Engineer: A tryptophan on a strand stands out at this site, on the Rieske domain of Arabidopsis thaliana protochlorophyllide-dependent translocon component 52, a chloroplast protein.

The target sequence is WYPVMPICDLDKKVPHGKKVMGIDLVVWWDRNEKQWKVMDDTCPHRLAPLSDGRIDQWGRLQCVYHGWCFNGSGDCKLIPQAPPDGPPVHTFKQACVAVYPSTVQHEIIWF

The starting 71-residue minibinder is QRRRERRRARLLRLFQRYLRENGIPPLTPEQEERFARIIDDIFDEFGLDSENIPYDMLAIIFRVIARLIAQ

Here is the predicted structure of the unmutated complex.
Amino acid sequence: WYPVMPICDLDKKVPHGKKVMGIDLVVWWDRNEKQWKVMDDTCPHRLAPLSDGRIDQWGRLQCVYHGWCFNGSGDCKLIPQAPPDGPPVHTFKQACVAVYPSTVQHEIIWF
Amino acid sequence: QRRRERRRARLLRLFQRYLRENGIPPLTPEQEERFARIIDDIFDEFGLDSENIPYDMLAIIFRVIARLIAQ
Repeated sequence: WYPVMPICDLDKKVPHGKKVMGIDLVVWWDRNEKQWKVMDDTCPHRLAPLSDGRIDQWGRLQCVYHGWCFNGSGDCKLIPQAPPDGPPVHTFKQACVAVYPSTVQHEIIWF
Repeated sequence: QRRRERRRARLLRLFQRYLRENGIPPLTPEQEERFARIIDDIFDEFGLDSENIPYDMLAIIFRVIARLIAQ
């Protein structure tokens, strides 16, 4: 386990970026699962940092570039430009973001 | 034991350095004992190695301990 950030430095309303052991991470609060999440900071669409994005009204992590949304499992839930009659968004494996195992202990996020 | 005492001594020296770098007053003897108990709990729980942990990661742990001791 590696310490990532103290909880006192985190705002549940926004994503946070951190590099740990050479890995670019996004740390964000998933209010649907009621958990802090540690994921790859790279949006699979255009490689923009997910930490530059926002948390949408549904509690999803939204990329700043084209608004792709991800849940706390790293599944893409919205591609705003996707045709409504095309394949369901969740079937695109290339659209997933890696999620690291994480825990909160001693008021610190560890991954 | 002696290994735990060496770990405590090393981590206390590093914590005192952290406090100086952040403009925080030195610990009282009572605060040093409280630090020792907290740091042992964290290092034992996560199996951390005081000889091989980067200072940047230690600083995260030290920031939390400094807040707890200040309460």

What surrounds that tryptophan?

Analyst: The target's W110 shares the site with strand residues including P3, V4, M5, P6, Q105 and I108, loop residues including W1, H106 and E107, and helical C8 and D9. Every structure and outcome here is computed, with no experiment behind it. The starting binder has no reliable predicted placement.

Engineer: What do M57->Y and I60->M do in the binder's third helix?

Analyst: The variant is less likely to bind, by the model. Neither it nor the start docks convincingly, so contacts offer no explanation. The start remains the incumbent, the best design so far.

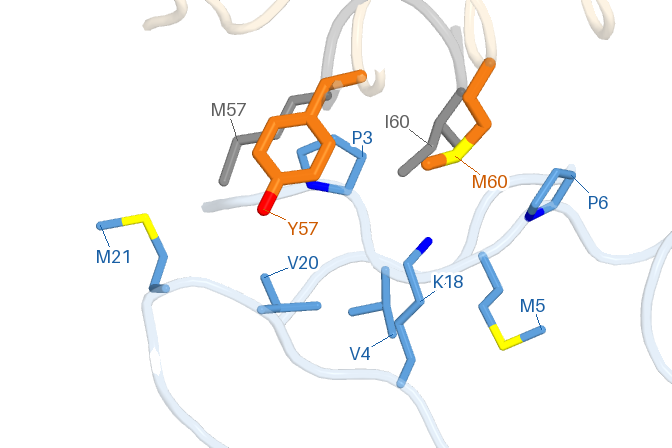
M57->Y and I60->M near target P3, M5 and M21, with old side chains gray, new ones orange and target residues blue. Dashes in these pictures mark polar contacts in a single prediction; some don't hold up in repeat predictions, and the text doesn't count them.

Engineer: And L48->Y in a binder loop, with R67->I in the third helix?

Analyst: The pair is predicted to be harmless, but no help. Placement is still uncertain, and neither swap is kept.

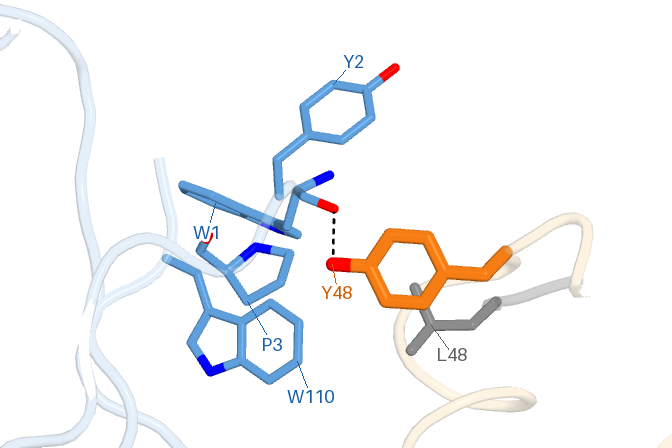
L48->Y near target W1, Y2, P3 and W110.

Engineer: What about I60->V alone?

Analyst: The modelled interface improves, and this becomes the incumbent. The binder now has a credible pose, with V60 against target P3, V4, M5, P6 and I108. Valine is one carbon smaller than isoleucine, which may let the helix settle onto this hydrophobic patch.

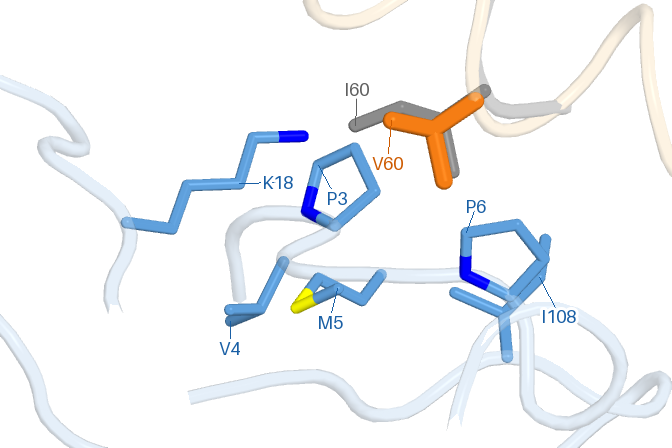
I60->V near target P3, V4, M5, P6 and I108.

Engineer: How do M57->Q and V64->A fare, on the same helix?

Analyst: They are predicted to be advantageous, and both carry forward. M57 touched target Y2, P3 and M21, while Q57 keeps only P3. A64 retains the target's I108 but gives up P6, as does the binder's V60. Less hydrophobic bulk may seat the helix better, though neither swap can take the credit alone.

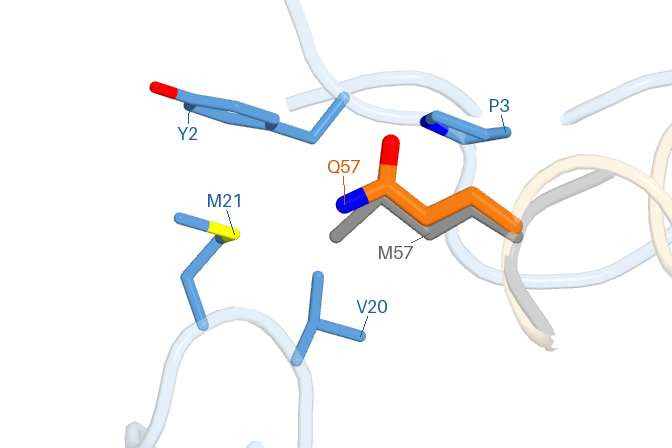
M57->Q near target Y2, P3 and M21.

Engineer: Suppose the binder takes L48->W and R67->M.

Analyst: The modelled interaction gets weaker, so both are dropped. L48 lay against target W110, whereas tryptophan meets Y2 and P3 instead. Position 67 still touches target C8. The binder's D41 gains contact with target H106, but its E45 loses a hydrogen bond there. Losing that bond or the W110 contact could account for the decline.

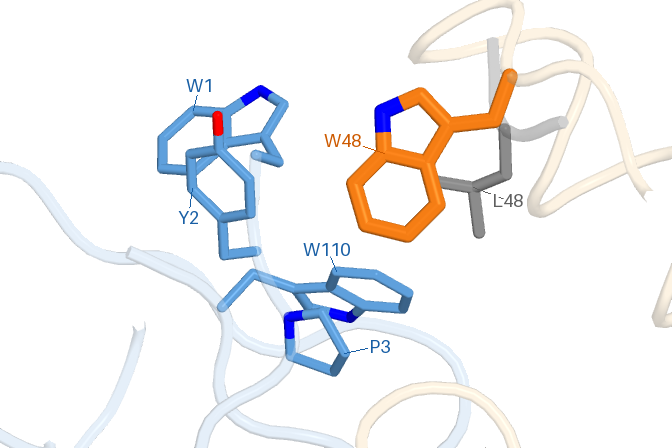
L48->W near target W1, Y2, P3 and W110.

Engineer: What happens with F46->W, in the binder's second helix?

Analyst: That swap is predicted to be damaging, and F46 stays. Phenylalanine rests against target W1, Q105 and W110; tryptophan trades W110 for T103. Binder I38 and L68 pick up target H106, while E45 loses its hydrogen bond to it. The larger ring probably fits poorly and shifts its neighbours.

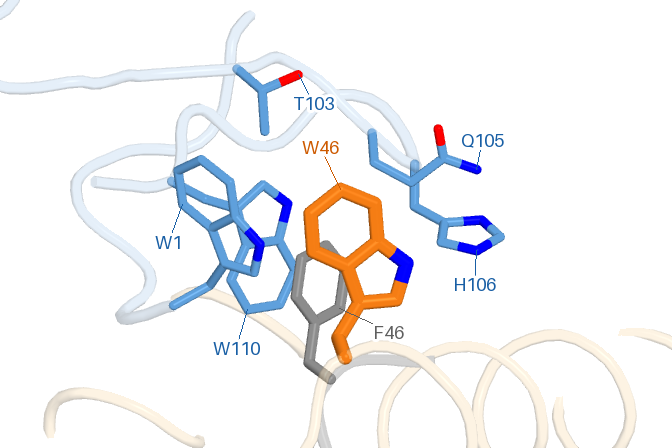
F46->W near target W1, T103, Q105 and W110.

Engineer: And F46->M?

Analyst: This variant is more likely to bind, by the model, and takes over as incumbent. Methionine keeps target W1, Q105 and W110, although binder V60 slips off target V4. With the same partners at position 46, the gain plausibly comes from a flexible chain fitting among them better than a rigid ring.

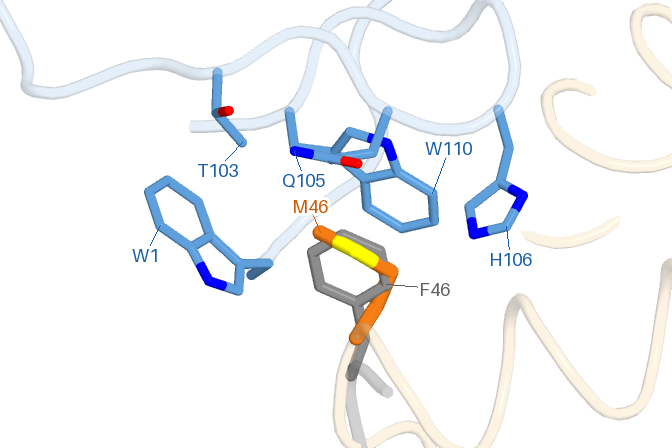
F46->M near target W1, Q105 and W110.

Engineer: What comes of E45->D in the second helix with R67->H in the third?

Analyst: Together they are predicted to be helpful, and both are kept. D45 preserves the hydrogen bond to target H106 and also nestles against that residue, perhaps because its shorter chain draws the two closer. H67 touches target C8, as arginine did. This variant cannot separate their contributions.

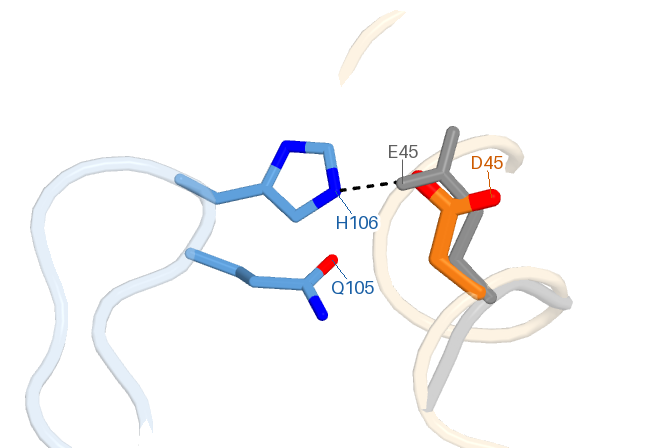
E45->D near target Q105 and H106.

Engineer: How about E30->A and I42->T, both in the second helix?

Analyst: The pair is predicted to be tolerated, without gain, so the incumbent stands. Position 30 makes no lasting contact with the target either way. T42 meets target H106 and W110 just as isoleucine does, suggesting that a smaller branched side chain can serve here.

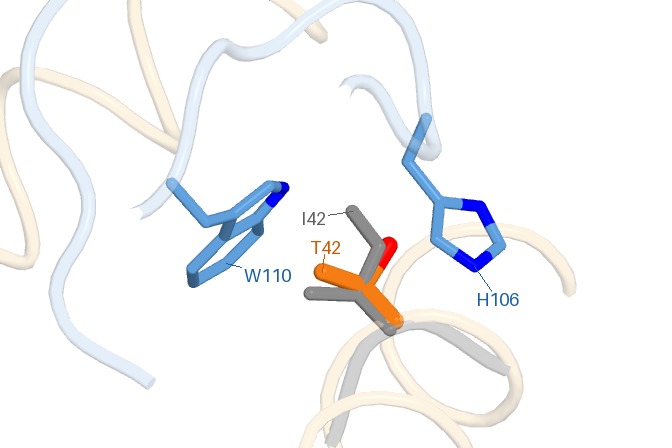
I42->T near target H106 and W110.

Engineer: What do Q57->M and R63->A do to the third helix's side of the interface?

Analyst: The modelled interface deteriorates, and neither is kept. M57 regains target Y2 and M21. But R63 lay along target P6 and D9 and formed a salt bridge with D9, whereas alanine only grazes P6. The lost charge pair is a likely cost, though methionine may share the blame.

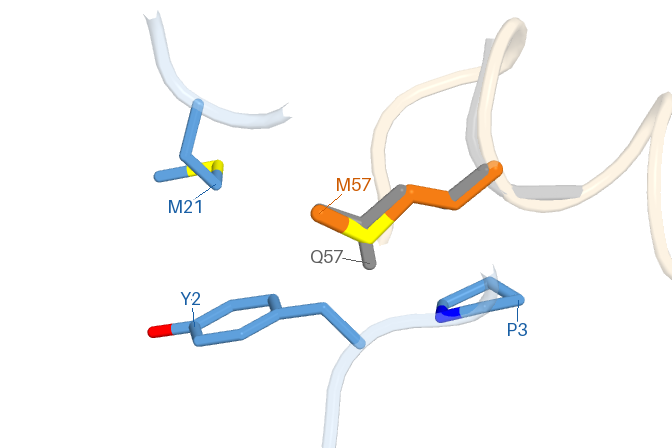
Q57->M near target Y2, P3 and M21.

Engineer: And I42->P with H67->W?

Analyst: The variant is far less likely to bind, by the model, and is discarded. I42 covered target H106 and W110; proline only brushes H106. W67 adds target E107 to C8, while binder I61 loses target P3. Proline lacks the backbone hydrogen a helix needs, so distortion is plausible, but the bulky tryptophan could also contribute.

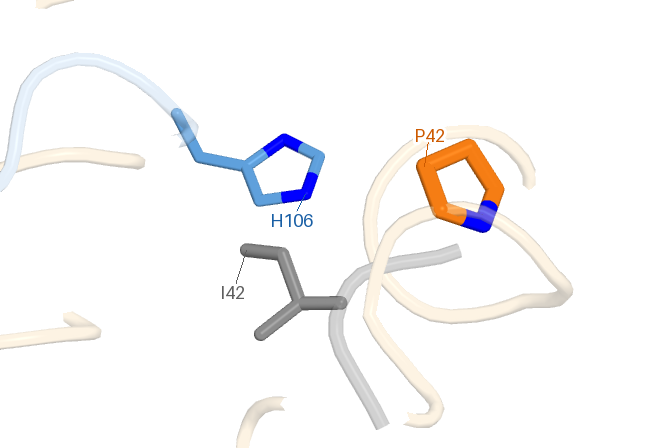
I42->P near target H106, with the old binder laid onto the new pose.

Engineer: What follows from M46->A and R63->Y?

Analyst: They are predicted to be severely damaging, and the incumbent holds. The binder no longer finds a dependable pose. Alanine probably cannot fill methionine's place among target W1, Q105 and W110, and tyrosine cannot form arginine's salt bridge to target D9. Both helices may lose an anchor at once.

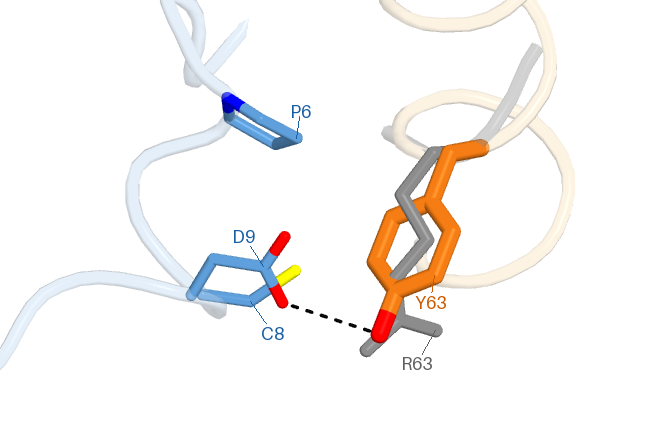
R63->Y near target P6, C8 and D9.

Engineer: Take I42->R, M46->L and L48->F together.

Analyst: The modelled interaction gets much weaker, so none survives. R42 keeps target H106 but loses W110. L46 keeps W110 and gains H106, but leaves W1 and Q105. F48 loses leucine's contact with W110 and finds no stable replacement. Poorer coverage of the target's tryptophans is a reasonable explanation, with no single swap implicated.

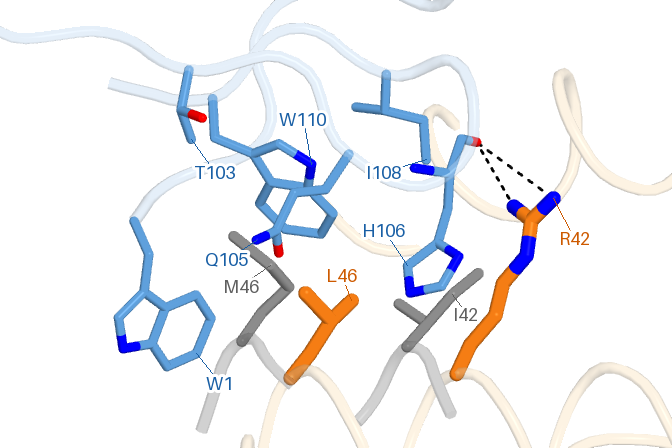
M46->L and I42->R near target W1, Q105, H106 and W110.

Engineer: What does H67->R do on its own?

Analyst: Restoring arginine is predicted to be harmful, so H67 stays. Both side chains touch target C8, and the contacts do not explain the difference. The result does suggest that histidine contributed to the earlier gain alongside D45.

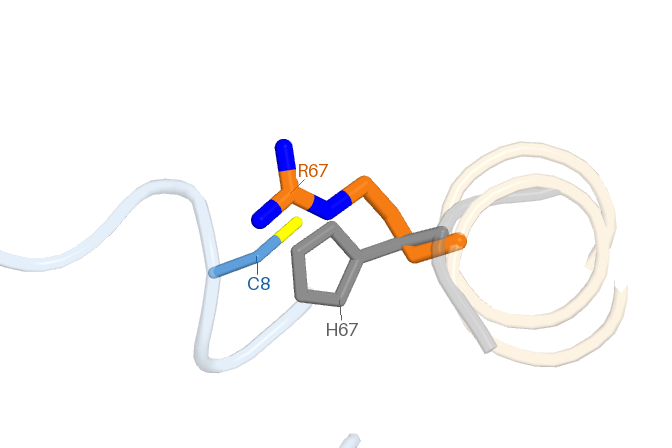
H67->R near target C8.

Engineer: And I61->Y with R63->W, both in the third helix?

Analyst: The modelled interface deteriorates sharply, and both are rejected. I61 sat among target P3, I108 and W110, and R63 paired with target D9; now the binder cannot be placed with any certainty. Large rings may crowd this face, and tryptophan cannot supply the positive charge.

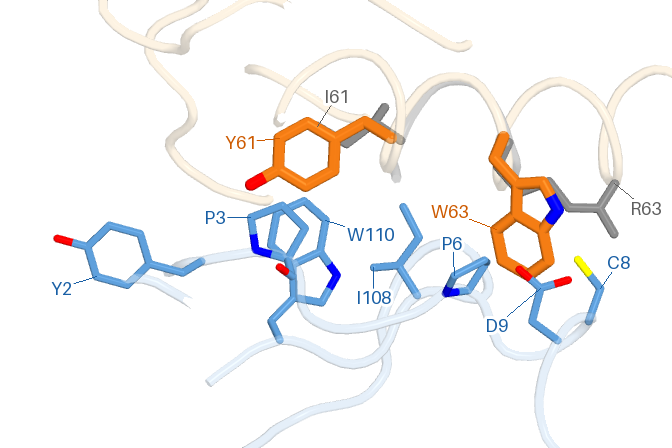
I61->Y and R63->W near target P3, D9, I108 and W110, with the variant laid onto the earlier design's pose.

Engineer: How do Q1->S at the binder's tip, D41->A in the second helix and L68->R in the third fare?

Analyst: The trio is predicted to be advantageous and gives a new incumbent. Position 1 stays clear of the target, and position 41 only skims target H106 before and after. L68 hardly reached target E107, whereas arginine lies against it and forms a salt bridge. That is the visible change, but it is not isolated from the other swaps.

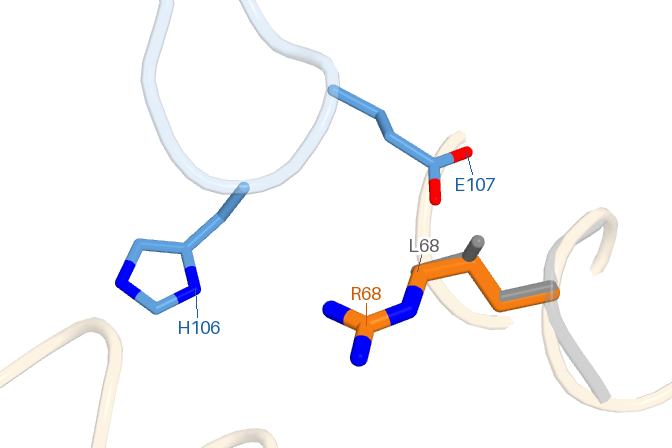
L68->R near target H106 and E107.

Engineer: What about R68->Q?

Analyst: It is predicted to be harmless, with no advantage, so R68 remains. Glutamine gives up the salt bridge but still touches target E107 and hydrogen-bonds to the backbone of target H106. Binder V60 loses target V4, a contact it had regained. A long polar side chain seems sufficient at 68, charged or not.

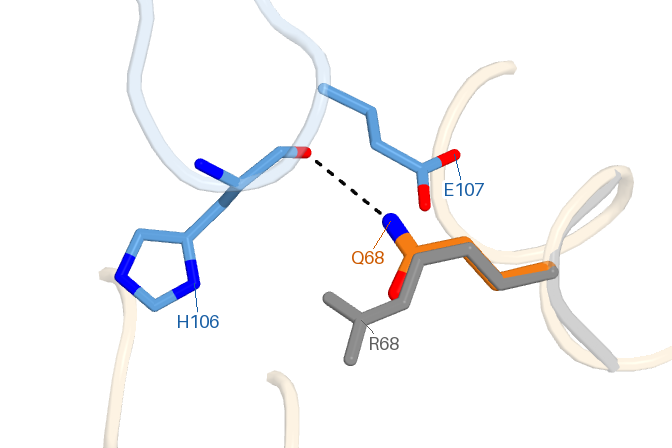
R68->Q near target H106 and E107.

Engineer: And I61->V?

Analyst: The variant is about as likely to bind, by the model, and the incumbent keeps I61. Valine holds target P3 and I108 but falls short of W110. That contact seems dispensable, perhaps because other binder residues cover the ring.

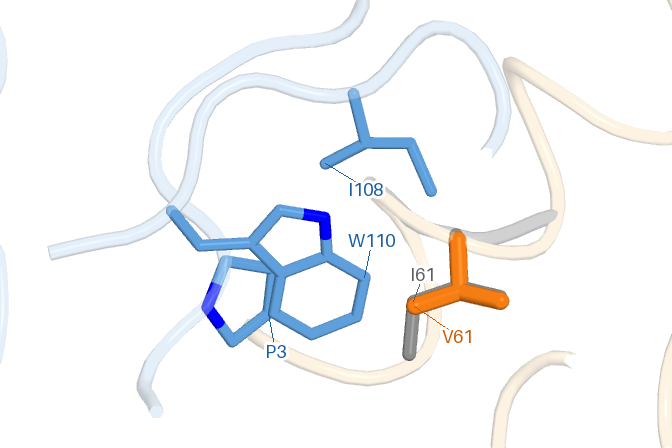
I61->V near target P3, I108 and W110.

Engineer: What do R34->Q in the second helix and A59->K in the third change?

Analyst: The modelled interaction is about as strong as before, and neither is adopted. Neither position engages the target consistently, before or after. Binder R68 loses its contact and salt bridge with target E107, again suggesting that this pairing is optional.

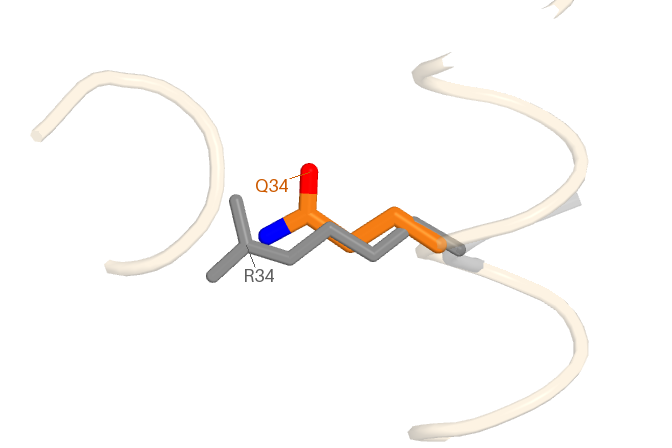
R34->Q, with no target residue close enough to be drawn.

Engineer: Which design is best overall?

Analyst: The incumbent carrying Q1->S, D41->A, E45->D, F46->M, M57->Q, I60->V, V64->A, R67->H and L68->R. It has a confident predicted interface and is far more likely to bind than the start, by the model.

Its sequence is SRRRERRRARLLRLFQRYLRENGIPPLTPEQEERFARIIDAIFDDMGLDSENIPYDQLAVIFRAIAHRIAQ

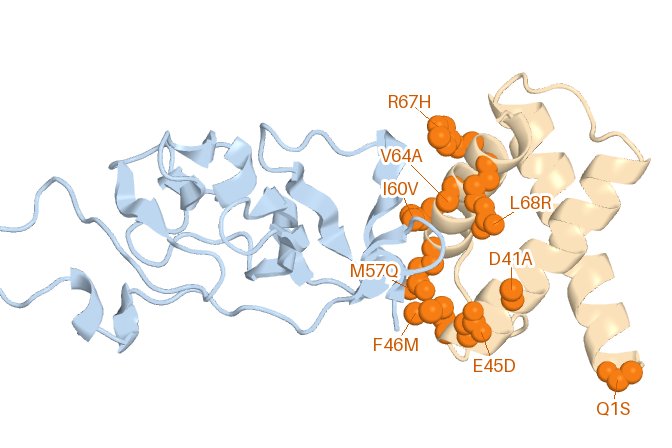
The whole final complex, with the target pale blue, the binder pale orange and side chains that differ from the start as orange spheres.

Engineer: So what does this target want from a binder?

Analyst: The predictions favor modest hydrophobic side chains at the centre. Binder I42, M46, L48 and I61 surround target W110, with flexible methionine preferred at 46, where it also reaches W1 and Q105. Threonine at 42 and valine at 61 are tolerated. Along the third helix, valine at 60 suits target P3, V4 and M5, accompanied by Q57 against P3 and a small A64 against I108.

Around that centre, they favor an acidic residue at binder position 45 hydrogen-bonding to target H106, arginine at 63 pairing with D9, histidine at 67 beside C8, and arginine or glutamine at 68 beside E107.

They argue against tryptophan at binder position 46 and arginine at 67. Large rings at 48, 61 or 63, proline or arginine at 42, and giving up R63 also look best avoided, though that evidence comes only from combined swaps.